The binder covered a patch of helices and loops on a bacterial DksA/TraR C4-type zinc finger domain-containing protein, where arginines and lysines lay beside exposed valines and leucines. An 82-residue minibinder, it met this surface mainly through its second and fourth helices.

Target sequence: MDKKTLSRFKKNLLKEREQIVGEVKQTYVSSQEMGQDGTQDIGDEAANIYNKQILLSLNESERMRLHEVDEALDRIGSGAYGICEECGEPISLKRLEVRPVAKYCVACLSKMEKGKL

Starting binder: SKQEEYLEEFIELAEQVFEKVYNAIKEKGIELTDEELLEVMVSEAWKVLEKEPVKRKLNKYSEEQLDYIIIKIFEKWYKENQ

The two are predicted to dock like this:
């Protein structure tokens, strides 16, 4: 996969990630707005608590989507993005365009037993 | 259960997409191998299904499980429409 195409998938995945967590982050920050000091001076411990609050605010579907988006971003970082985890062949760009979190090509999924998923 | 009802709705939508896309492929005279057709049909189904409200209501299924279900539903549909 060329560098320009990979960068586009990364950008879109980061956008999806922000859409999942950004709305919750803004709602939480707005409800706790305390002026400049309260919102701009969050230390490492406070940031960890804040991030945990965001995750707890997500419903089950949102947490599952966030997890899959983060796994796809990890595969981009490791150089494994777009490679079928079952057969090692490239996943088609057409498939990645509609399923950017895909880990398997269609052929491998077709042959898979339901229990492996 | 509600999840089963949502899944039935999701599957019905997938089959509607399969019929529409398959008819368009045949009308245009496009010849595809079985593997090429499976790839196209699953991809075209996801273009529609990913945006559907029912897809977001399916909160007991992973993305891979839904992907697998769509593939198996197409394989069954295709066999019945030969």

All structures and binding changes described here were computed predictions, not experimental observations.

## Variant 1: E63R

E63R, in helix 4, was predicted to weaken binding severely. The binder's Glu63 had formed a salt bridge with target Arg99 and lain against target Glu68 and Val101. Arginine probably brought repulsion from Arg99, though the variant could not be placed reliably enough to check.

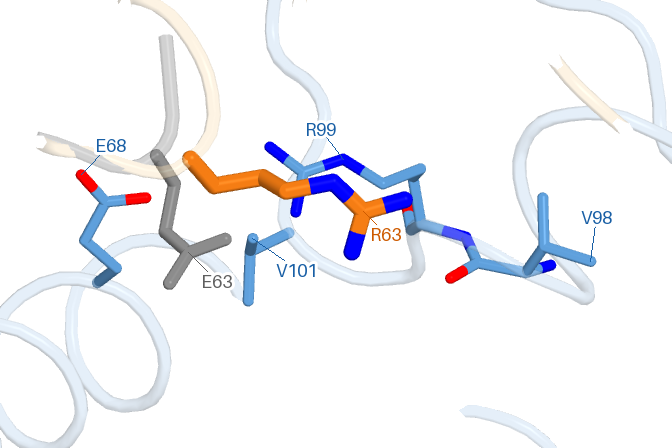
E63R laid onto the earlier pose, with the old side chain gray, the new one orange, and target Glu68, Val98, Arg99 and Val101 blue. Dashes in these pictures mark polar contacts in a single prediction; only those that persist from model to model count as bonds in the text.

## Variant 2: V42R

Predicted affinity fell steeply with V42R, in helix 2. The binder's Val42 had only grazed target Val106, yet the mutant had no dependable binding mode. A long, charged side chain was presumably hard to fit beside this nonpolar spot.

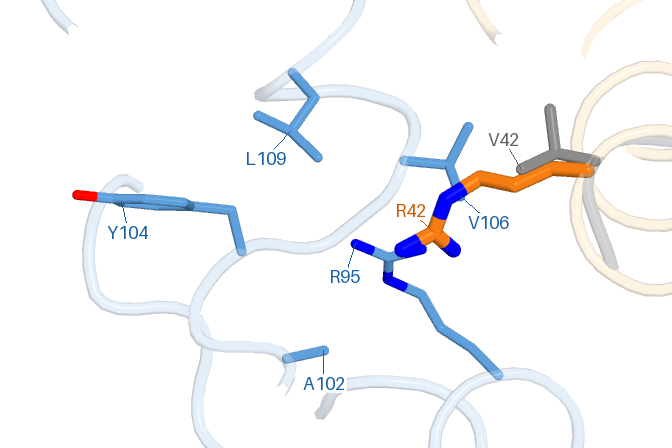
V42R overlaid on the earlier pose, with target Arg95, Ala102, Tyr104, Val106 and Leu109.

## Variant 3: K72N

K72N, in helix 4, caused a large drop in predicted affinity. Lysine had hydrogen-bonded to the backbone of target Ser110, whereas the shorter asparagine merely brushed target Glu113. The binder's Tyr68 also lost its hydrogen bonds to the target backbone at Met112 and Lys114, suggesting that the lysine helped seat its neighbour.

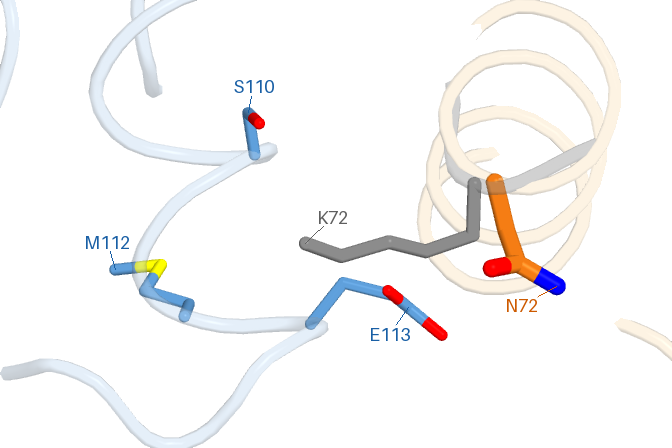
K72N beside target Ser110, Met112 and Glu113.

## Variant 4: R56H

R56H left predicted affinity about where it was and was not kept. Neither side chain at this helix 3 position made lasting contact with the target.

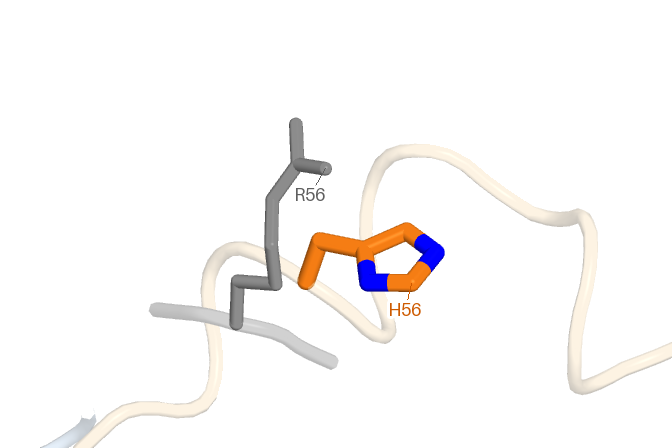
R56H, with no target residue near enough to draw.

## Variant 5: W46Y

W46Y, in helix 2, was predicted to weaken binding, so the starting sequence remained the working design. Both rings rested on target Val98 and Arg99, but the smaller tyrosine may have covered them less well. Contacts shifted elsewhere too: the binder's Glu64 traded its salt bridge with target Lys103 for a hydrogen bond to that residue's backbone.

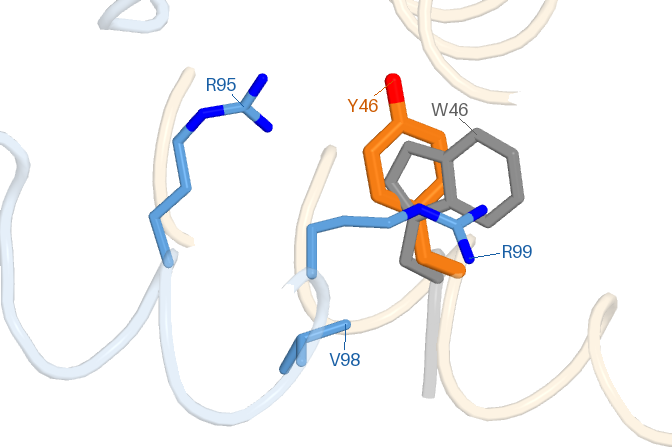
W46Y with target Arg95, Val98 and Arg99.

## Variant 6: I71V

Predicted affinity rose with I71V, which entered the working design. Isoleucine had reached from helix 4 to target Val106, Leu109 and Ser110; valine kept only the latter two. The lost contact does not itself explain the gain, but a smaller side chain may have let the helix settle more comfortably.

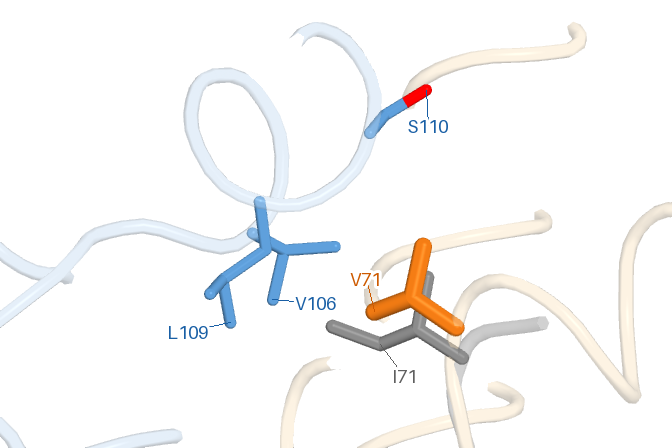
I71V facing target Val106, Leu109 and Ser110.

## Variant 7: S43I

S43I, in helix 2, was predicted to strengthen binding and was carried forward with I71V. Serine had touched target Lys94, while isoleucine lay against Arg95 as well. Both target residues carry their charges on long hydrocarbon stems, which probably suited a nonpolar partner.

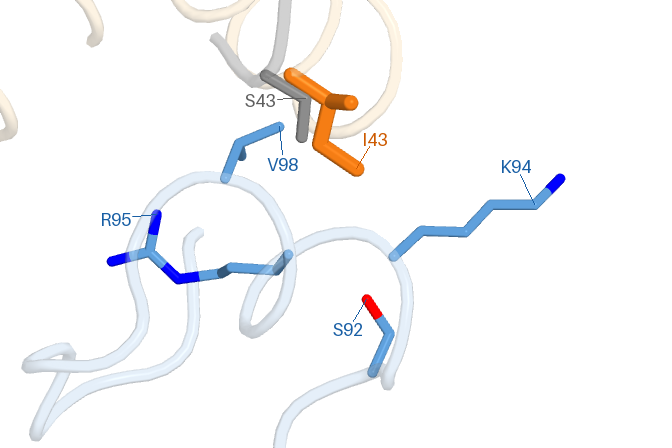
S43I among target Ser92, Lys94, Arg95 and Val98.

## Variant 8: V71M

With V71M, predicted affinity fell, and valine stayed. Methionine reached target Val106, as isoleucine had, but the binder's Val42 lost its contact there, and its Glu75 lost a hydrogen bond to target Ser110. Extra bulk seemed to come at the neighbours' expense.

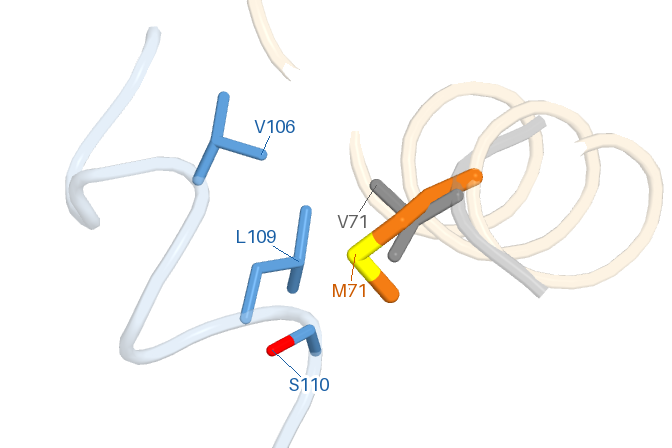
V71M against target Val106, Leu109 and Ser110.

## Variant 9: N59Y

The loop mutation N59Y made no appreciable difference to predicted binding and was set aside. Asparagine had skimmed target Ser61 and Met64, and tyrosine leaned more fully on target Glu60 and Ser61. Closer contact at this edge apparently offered little net benefit.

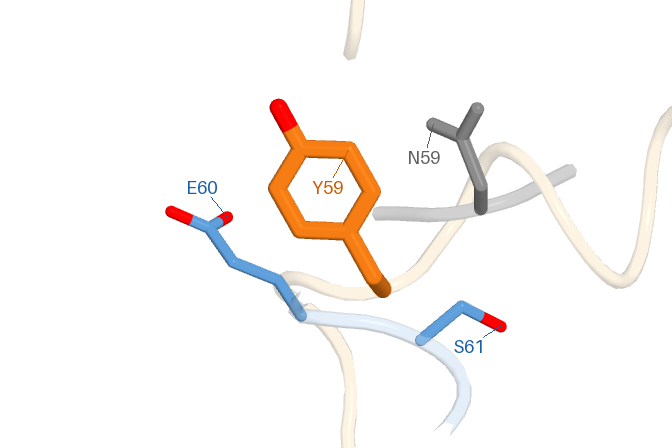
N59Y next to target Glu60 and Ser61.

## Variant 10: L38Q

Predicted affinity held steady with L38Q, in helix 2, and leucine was retained. Glutamine preserved the contact with target Val106, which suggested that this position did not require a wholly nonpolar side chain.

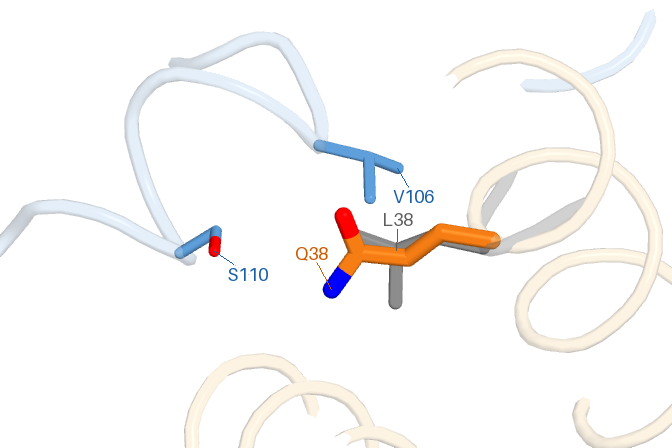
L38Q near target Val106 and Ser110.

## Variant 11: E50N

E50N raised predicted affinity and joined the working design. This helix 2 position gave up a salt bridge with target Arg99 for a hydrogen bond to the backbone of target Val98, which an amide is well suited to donate. Meanwhile the binder's Asp67 settled against Arg99 and recovered the salt bridge it had made in the starting model. Removing a competing carboxylate may have freed the arginine for that pairing.

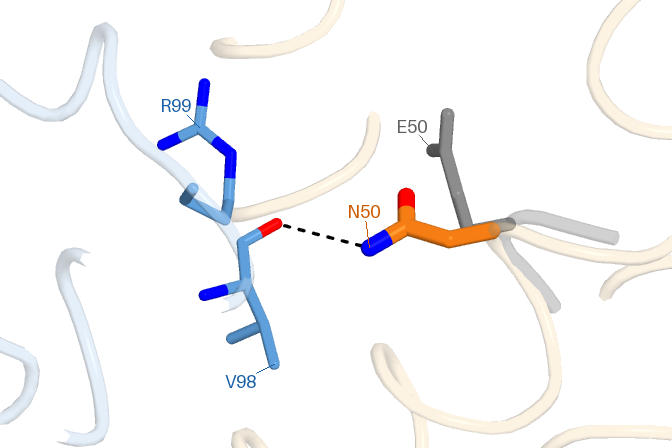
E50N alongside target Val98 and Arg99.

## Variant 12: D67P

D67P was predicted to weaken binding drastically. The binder's Asp67 had formed salt bridges with target Arg95 and Arg99 and touched target Leu109; with proline, no reliable complex emerged. The mutation removed the charge and probably distorted helix 4, and these effects could not be separated.

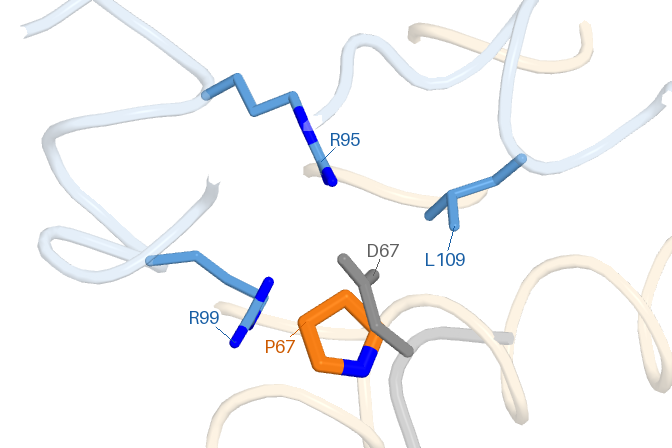
D67P superimposed on the earlier pose, with target Arg95, Arg99 and Leu109.

## Variant 13: I43V

I43V was essentially neutral for predicted affinity, so isoleucine remained. Valine still met target Lys94 and Arg95 and added Val98, while the binder's Glu39 lost contact with target Val106. Either branched nonpolar residue appeared adequate.

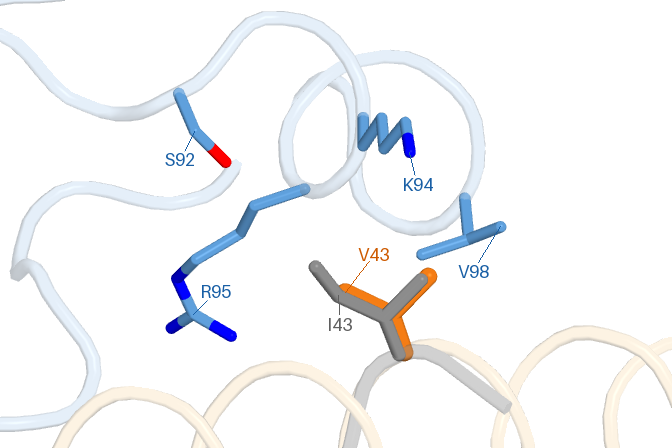
I43V with target Ser92, Lys94, Arg95 and Val98.

## Variant 14: E63V

E63V lowered predicted affinity and was dropped. Valine kept the backbone hydrogen bond to target Glu68 and lay against target Arg99 and Val101, but could not replace the salt bridges that glutamate by then made with target Arg65 and Arg99. The binder's Asp67 also lost its bridge to Arg99. A small nonpolar group probably offered too little in return.

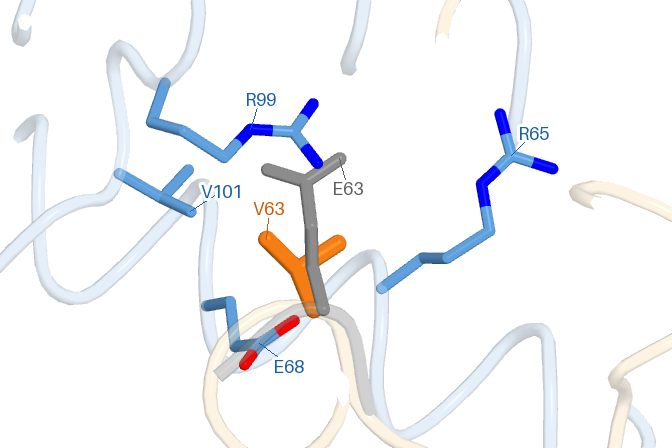
E63V amid target Arg65, Glu68, Arg99 and Val101.

## Variant 15: E63Y

Predicted binding was about unchanged by E63Y, and the working design kept glutamate. The same salt bridges disappeared as with valine, but tyrosine hydrogen-bonded to target Glu16 and spread across target Ile20, Arg65, Glu68 and Val101. That broader footprint plausibly made up for the missing charge.

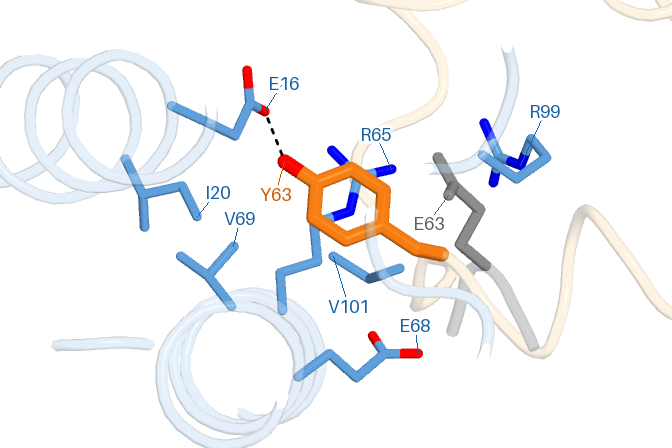
E63Y with target Glu16, Ile20, Arg65, Glu68, Arg99 and Val101.

## Variant 16: V71T

V71T had little effect on predicted affinity and was not adopted. Threonine, close to valine in shape, made the same contacts with target Leu109 and Ser110. Size seemed to matter more here than polarity.

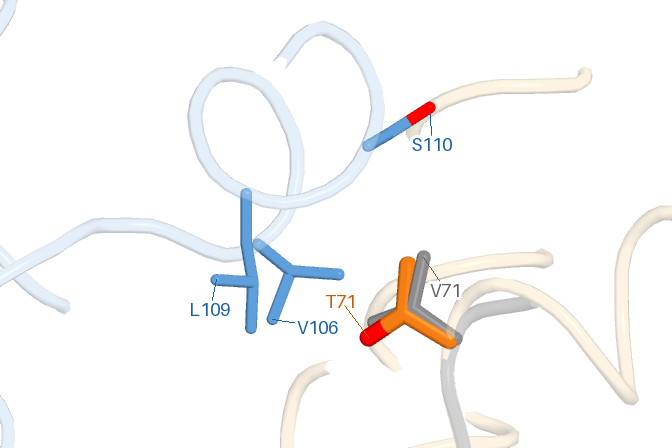
V71T beside target Val106, Leu109 and Ser110.

## The resulting design

The best design overall was variant 11, carrying S43I+E50N+I71V, and it was predicted to bind far more strongly than the start, with a confidently modelled interface.

Final binder: SKQEEYLEEFIELAEQVFEKVYNAIKEKGIELTDEELLEVMVIEAWKVLNKEPVKRKLNKYSEEQLDYIIVKIFEKWYKENQ

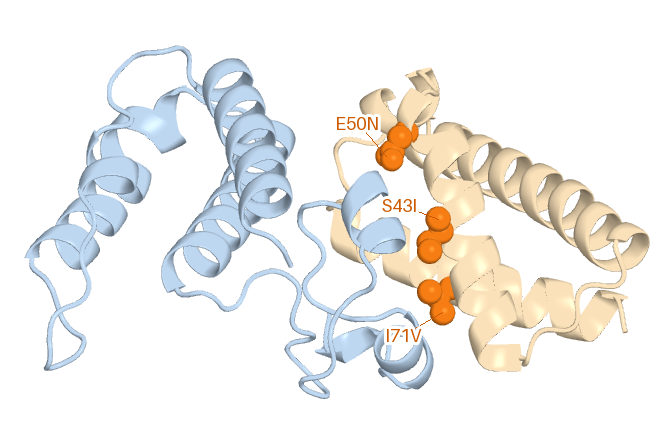
The final complex, with the target pale blue, the binder pale orange and the side chains of S43I+E50N+I71V as orange spheres.

## What this target wants

On the binder's helix 4, the predictions favoured acidic residues facing the target's basic ones: Asp67 for Arg95 and Arg99, and Glu63 for Arg65 and Arg99, although tyrosine served about as well at 63. Binder position 71 did best with compact valine or threonine, and Lys72 supplied the reach to the backbone of target Ser110. The binder's Glu39, Glu64, Tyr68 and Glu75 also made polar contacts but were never varied.

On helix 2, the predictions favoured isoleucine or valine at 43 against target Lys94 and Arg95, tryptophan at 46 over target Val98 and Arg99, and asparagine rather than glutamate at 50. Binder positions 38, 56 and 59 tolerated the one substitution each received.

The largest predicted penalties came from arginine at binder position 42 or 63, proline at 67 and asparagine at 72. Tyrosine at 46, valine at 63 and the bulkier isoleucine or methionine at 71 were also best avoided.